The binder covers a patch of β-strands, with neighboring helices and loops, on the U6 snRNA-associated Sm-like protein LSm1 from Cyanidiaceae. It is a helical minibinder of 94 residues. All structures and binding effects described here are calculated, and none has been measured.

Target sequence: MSDALVDDLDKRVLVYLRDGRFFLGYLRSFDQYGNLTLEDATERVVVNDEAFADIPRGLQVFRGENVVLFGAVDSEQRELEFLRKLRRVTEEEIRRMEQAVAEDHAALRRRERLEWPAFDDGAL

Starting binder: SKRPLTDEDDREFKRTLRELREVLKQDNPDDEEVRRLHRELAEIVARSDIVSDEDTRMFLEILMVQYDHGVPHDRLLKFIERFWRHLMRLRAAQ

In silico complex, binder last:
Amino acid sequence: MSDALVDDLDKRVLVYLRDGRFFLGYLRSFDQYGNLTLEDATERVVVNDEAFADIPRGLQVFRGENVVLFGAVDSEQRELEFLRKLRRVTEEEIRRMEQAVAEDHAALRRRERLEWPAFDDGAL
Amino acid sequence: SKRPLTDEDDREFKRTLRELREVLKQDNPDDEEVRRLHRELAEIVARSDIVSDEDTRMFLEILMVQYDHGVPHDRLLKFIERFWRHLMRLRAAQ
């Protein structure tokens, strides 16, 4: 990791992981392998640009290999403007909403495949 | 449908990225224009036979999440450049 991480110590940062989750918290430490420690970390879940929940995670350590993006959150105003457009819901509700979206995507893929069975009549 | 990225795709991506950079230089960038340009970049990525639809959705989400949270624009632009360079390197290795 570069000297840029030193400039971000004790700042509120956003960490986006390769599994699609992202977190907000205060950068307290990093090491030569790019592992990051965030204090007061919050996992933010946003569904369909419609709803969000902030899930407290406390002290979190992220392996550098799993971090896709990292950066300081420089504009509280921009973040608040974004969140104001969304409905804040509970962790339980956002997880139900997430699951419903995942099921729609799976169902959509199944329907598209079923709609293509004639295409699979050996015309490859 | 997905296929190998072409030199025209590369020119189109770079042109779109230049446009995004110019919009982001404005004192009050037009939010809808930034989002449109993000989608255009993702549409080009989606053409690639080496990028899954899931990875394309994640690419776009990363752009939107950065933008929506006010991460500095130079970090956003560097991420996009790094991602595209990676794809071009993978294409060349095929």
């Amino acid at each position: 990791m570069s000297d840029a991480l030193v400039d971000d110590l004790d700042k509120r940062v956003l960490v986006y992981l390769r599994d699609g989750r992202f977190f907000l918290g205060y950068l307290r430490s990093f090491d030569q392998y790019g592992n990051l420690t965030l204090e007061d970390a919050t996992e933010r879940v946003v569904v369909n640009d419609e709803a969000f929940a902030d899930i407290p995670r406390g002290l979190q350590v992220f392996r550098g290999e799993n971090v896709v993006l990292f950066g300081a959150v420089d504009s509280e105003q921009r973040e608040l403007e974004f969140l104001r457009k969304l409905r804040r819901v509970t962790e339980e509700e956002i997880r139900r909403m997430e699951q419903a979206v995942a099921e729609d995507h799976a169902a959509l893929r199944r329907r598209e495949r079923l709609e293509w069975p004639a295409f699979d009549d050996g015309a490859l | 449908s997905k296929r190998p990225l072409t030199d025209e795709d590369d020119r189109e991506f770079k042109r779109t990225l230049r446009e995004l950079r110019e919009v982001l230089k404005q004192d009050n960038p037009d939010d809808e224009e930034v989002r449109r340009l993000h989608r255009e970049l993702a549409e080009i990525v989606a053409r690639s036979d080496i990028v899954s639809d899931e990875d394309t959705r994640m690419f776009l989400e990363i752009l939107m999440v950065q933008y929506d949270h006010g991460v500095p624009h130079d970090r956003l632009l560097k991420f996009i450049e790094r991602f595209w360079r990676h794809l071009m390197r993978l294409r060349a290795a095929q």

At the start, the binder's third helix lays M58, I62, V65 and H69 across a largely hydrophobic surface that includes target L14, Y16, F22 and L69. Binder D31 and R75 form salt bridges with target R78 and D8, respectively. Each round makes one swap in the current lead, the best design up to that point.

Round 1 swaps H to F at position 86, in the fourth helix, and is predicted to boost binding. The histidine has no persistent partner, whereas the phenylalanine rests against target L114 and P117, probably because a nonpolar ring suits these nonpolar loop residues. Binder V51 and D55 also gain contact with this loop. The swap enters the lead.

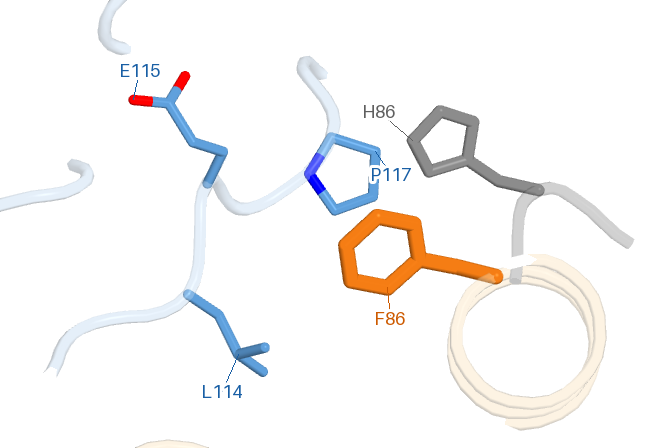
H to F at position 86 near target L114, E115 and P117, with the old side chain in gray, the new one in orange and target residues in blue. These views use one predicted model apiece and draw its polar contacts as dashes; only those that persist from model to model count as bonds in the text.

In round 2, H to F at position 69, in the third helix, is predicted to diminish binding. The histidine sits among target L14, F22, L24, E79 and F82 and hydrogen-bonds to target R44. Phenylalanine keeps most of these neighbors and adds target V73, but loses L24 and cannot make the hydrogen bond. The site appears to need a ring with a polar edge, and H69 stays.

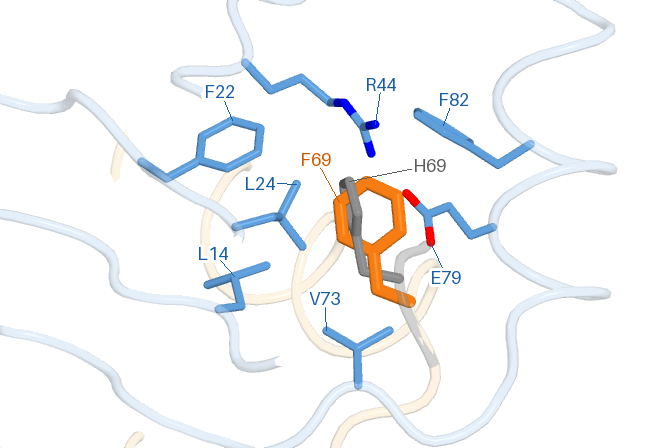
H to F at position 69, with target L14, F22, L24, R44, V73, E79 and F82.

Round 3 changes D to N at position 68, also in the third helix, and the calculation favors it. Both residues lie against target F82, but asparagine gives up the aspartate's salt bridge to target R78. A neutral group may be easier to bury beside an aromatic ring, and binder S52, R57 and V71 pick up contacts elsewhere. N68 is carried forward.

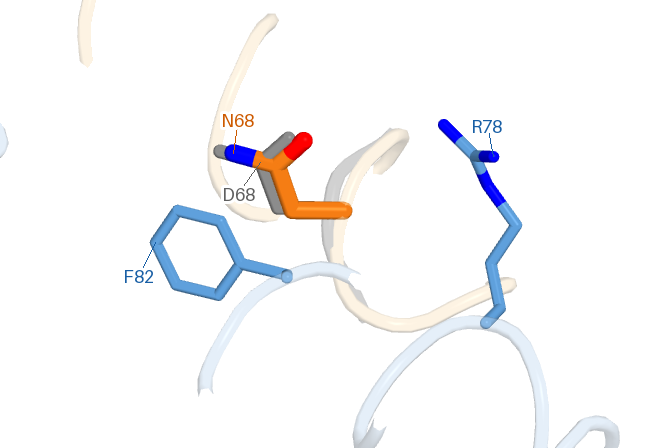
D to N at position 68, with target R78 and F82.

Round 4 tests G to K at position 70, in the loop after the third helix, and yields a better predicted binder. In the current lead, the glycine only grazes the target. Lysine lies along target D74 and S75 and makes a backbone-to-backbone hydrogen bond with D74, as glycine does in the starting design. The added side chain plausibly helps seat the two loops together. The lead now carries F86, N68 and K70.

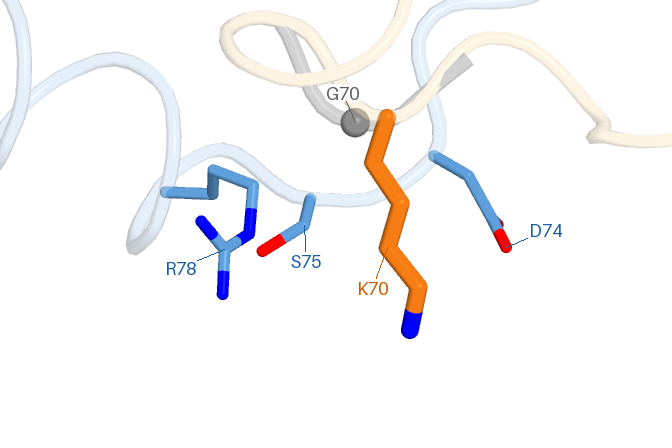
G to K at position 70, with target D74, S75 and R78.

In round 5, N to V at position 68 leaves predicted binding about the same. Valine preserves both the contact with target F82 and the backbone hydrogen bond that N68 makes to target E79 in the current lead, suggesting that the amide is dispensable. The salt bridge from binder D31 and the backbone bond from binder K70 lapse as other contacts form. The lead keeps N68.

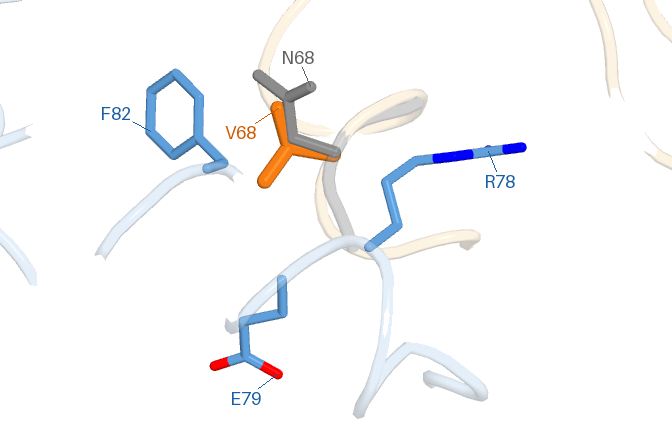
N to V at position 68, with target R78, E79 and F82.

Round 6 swaps R to D at position 75, in the fourth helix, and the variant is predicted to bind far worse. The arginine forms a salt bridge with target D8 and a hydrogen bond to the backbone of target F70. Aspartate can reproduce neither and would probably repel D8, although the variant cannot be placed reliably on the target. R75 is retained.

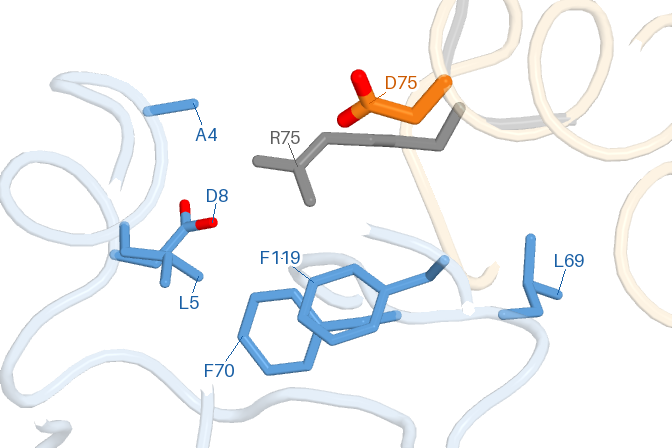
R to D at position 75, with the variant overlaid on the earlier design's pose beside target A4, L5, D8, L69, F70 and F119.

Round 7 returns to H to F at position 69, now alongside N68 and K70, and the calculation strongly disfavors it. The ring reaches target L83 but again loses target L24 and the hydrogen bond to target R44. The same loss in two backgrounds supports a role for the histidine's polarity, though the contacts do not explain the larger penalty here. The swap is dropped.

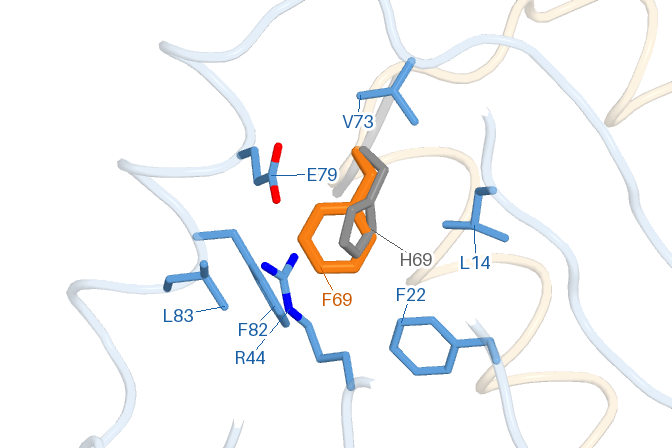
H to F at position 69, with target L14, F22, R44, V73, E79, F82 and L83.

In round 8, F to L at position 83, in the fourth helix, is predicted to be very harmful. In the current lead, the phenylalanine presses against target L114 and W116. The variant has no dependable bound structure, but the smaller leucine presumably cannot supply the broad, flat surface that suits a tryptophan neighbor. F83 remains.

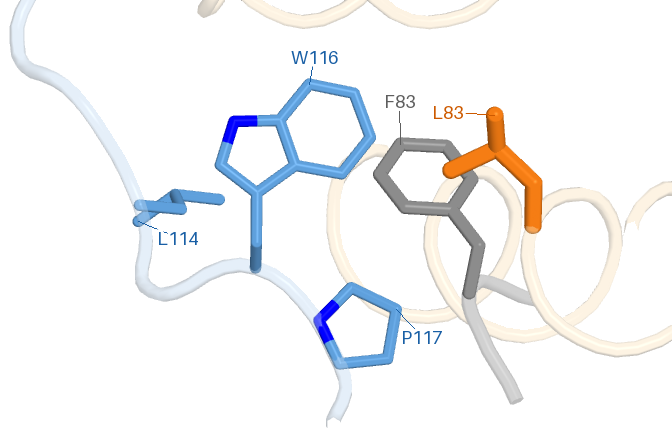
F to L at position 83, with target L114, W116 and P117.

Round 9 tries N to K at position 68 and gives a much poorer predicted binder. Lysine still touches target F82, but the backbone bond to target E79 disappears, and binder R82 loses its hold on target F119. A positive charge near target R78 may be unwelcome. Since asparagine and valine fare better than either charged residue, the site seems to prefer a compact, neutral side chain. N68 stays.

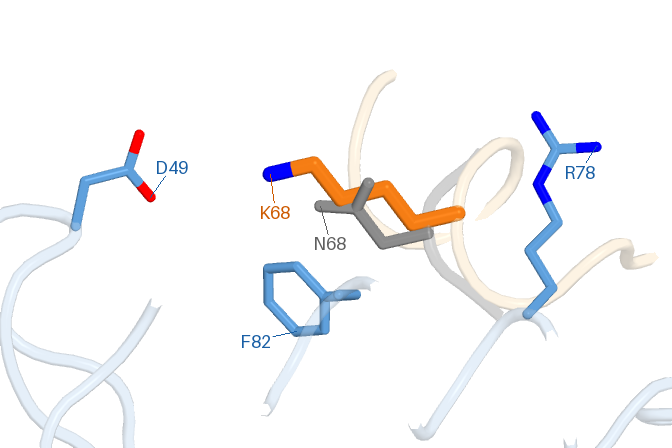
N to K at position 68, with target D49, R78 and F82.

Round 10 exchanges K to R at position 78, in the fourth helix, with little predicted effect. Neither side chain engages the target consistently, and the charge is conserved, which probably accounts for the indifference. The lead is unchanged.

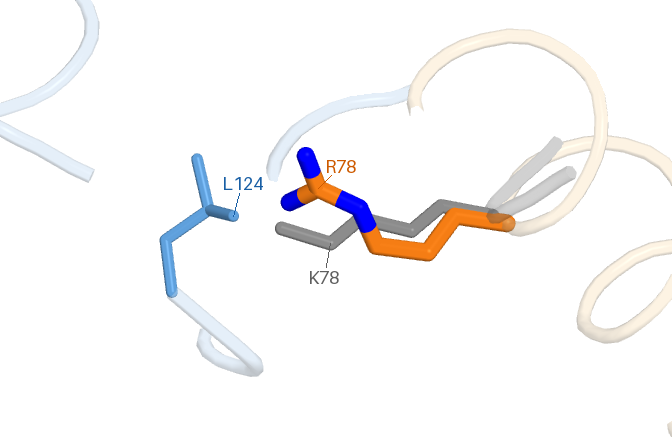
K to R at position 78, with target L124.

In round 11, D to E at position 31, in the second helix, is predicted to diminish binding sharply. The aspartate pairs with target R78, and glutamate offers the same charge on a longer arm, yet its binding arrangement is uncertain. The contacts leave this unexplained, since the same salt bridge lapses harmlessly in round 5. The lead keeps D31.

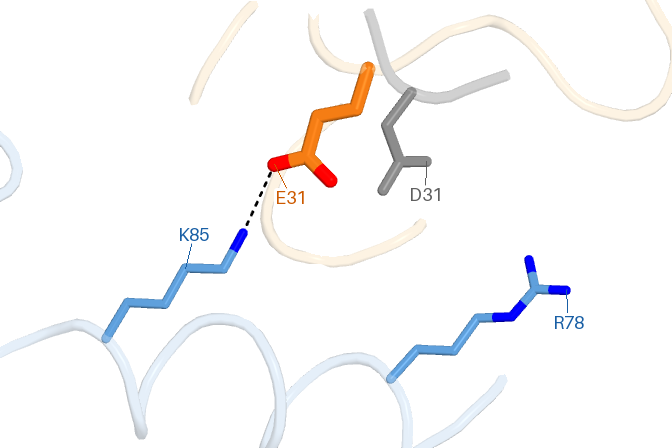
D to E at position 31, with target R78 and K85.

Round 12 swaps I to V at position 62, in the third helix, and is predicted to be harmless. Valine, shorter by one carbon, keeps target Y16 and L69 but no longer reaches target W116. The remaining hydrophobic contact appears sufficient, but with no gain, I62 stays.

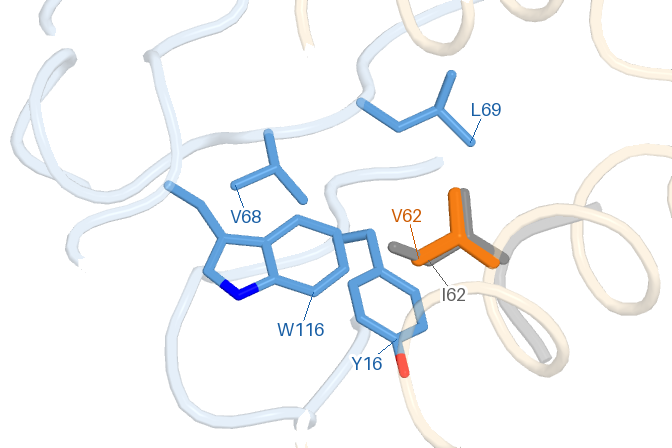
I to V at position 62, with target Y16, V68, L69 and W116.

Round 13 changes P to K at position 4, in the N-terminal loop, and the calculation is indifferent. Neither residue has a lasting contact with the target, consistent with a position outside the interface. The swap is not kept.

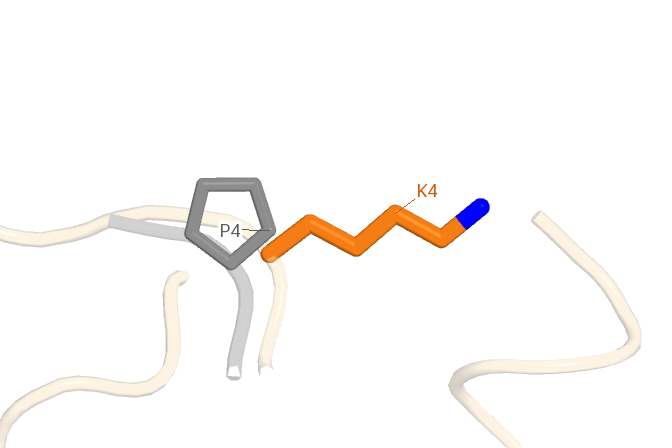
P to K at position 4, with no target residue close enough to be drawn.

In round 14, V to N at position 51, in the loop before the third helix, makes no clear difference to predicted binding. Both residues touch target L114, so this contact seems to tolerate a polar group. The salt bridges from binder E54 and D55 to target R113 also lapse without evident cost. V51 remains.

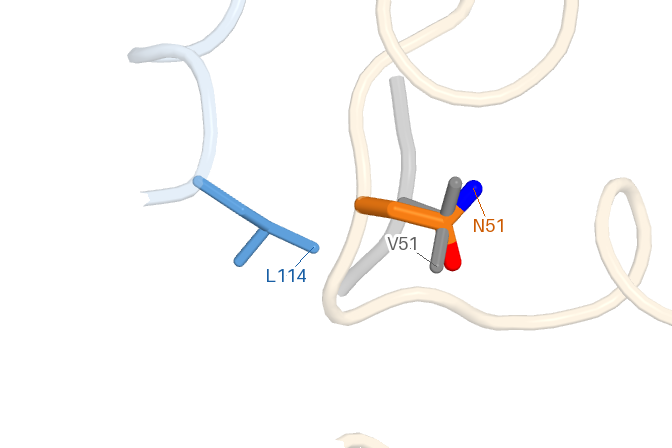
V to N at position 51, with target L114.

Round 15 tests E to L at position 54, in the third helix, and the result is predicted to bind much worse. Glutamate lies along target R113 and pairs with its charge, while the leucine variant cannot be positioned with any certainty. Given round 14, the lost salt bridge alone is an unlikely explanation, and a hydrophobic group may simply fit poorly beside this charged stretch. E54 is retained.

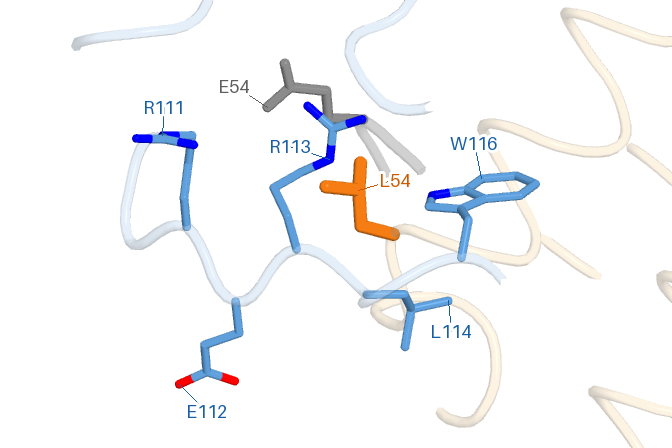
E to L at position 54, with the variant overlaid on the earlier design's pose beside target R111, E112, R113, L114 and W116.

Round 16 swaps R to I at position 89, in the fourth helix, and is strongly disfavored by the calculation. The arginine has no regular target partner. Isoleucine meets target F22, F82 and L83, but with the binder docked differently, so these contacts do not add to the existing interface. The new hydrophobic spot may encourage a competing, poorer arrangement. R89 stays.

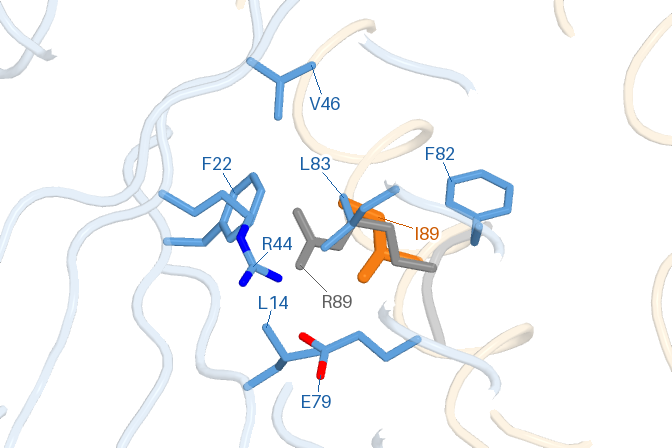
R to I at position 89, with the old binder overlaid on the new pose beside target L14, F22, R44, V46, E79, F82 and L83.

In round 17, F to Y at position 86 leaves predicted binding essentially level. Both rings lie against target L114, E115 and P117, and tyrosine adds a hydrogen bond to the E115 backbone. The shared six-membered ring appears to matter more than the hydroxyl, and the lead keeps F86.

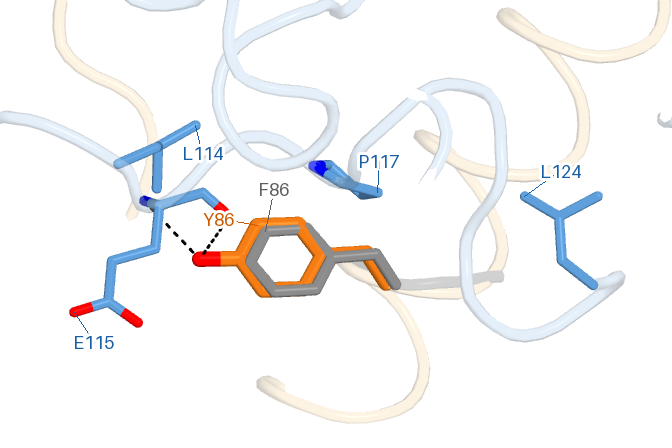
F to Y at position 86, with target L114, E115, P117 and L124.

Round 18 changes Q to T at position 66, in the third helix, and is predicted to be neutral. Threonine sits against target L69, which the glutamine only brushes in the current lead. Binder D31 and Y67 lose target R78, and binder K70 loses its backbone bond, so gains and losses may cancel. The swap is not adopted.

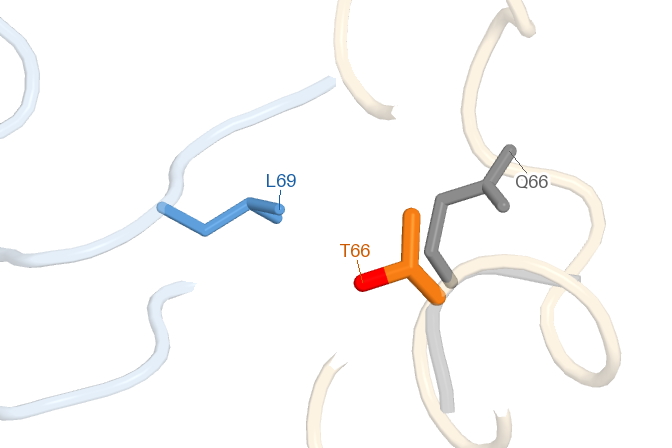
Q to T at position 66, with target L69.

The best design overall is the round 4 lead, combining H to F at position 86, D to N at position 68 and G to K at position 70. It is predicted to bind far better than the starting design, and its interface is modelled with confidence.

Final binder: SKRPLTDEDDREFKRTLRELREVLKQDNPDDEEVRRLHRELAEIVARSDIVSDEDTRMFLEILMVQYNHKVPHDRLLKFIERFWRFLMRLRAAQ

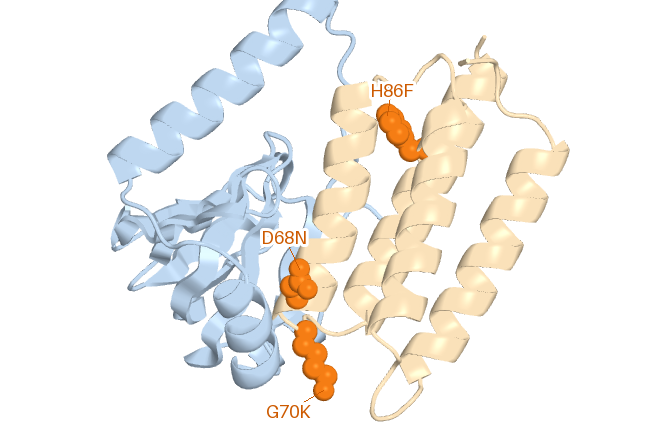
The whole final complex, with the target in pale blue, the binder in pale orange and the side chains that differ from the start as orange spheres.

The predictions favor a binder that covers both the target's strands and its loop around W116. Nonpolar binder M58, I62 and V65 cover the strand surface around target Y16, with valine also acceptable at 62. On the loop, the calculation prefers phenylalanine at binder position 83 and phenylalanine or tyrosine at 86. Around these patches, it favors binder H69 beside target R44, binder R75 opposite target D8, binder E54 beside target R113 and binder D31 near target R78. Binder position 68 does best with a compact, neutral residue against target F82, and position 70 with lysine rather than glycine along target D74.

The predictions argue against a charge at binder position 68, an acid at 75, a purely nonpolar ring at 69, a smaller side chain at 83, a longer acid at 31, and hydrophobic replacements at 54 or 89. Binder positions 4, 51, 66 and 78 tolerate the swaps tried but show no predicted gain from them.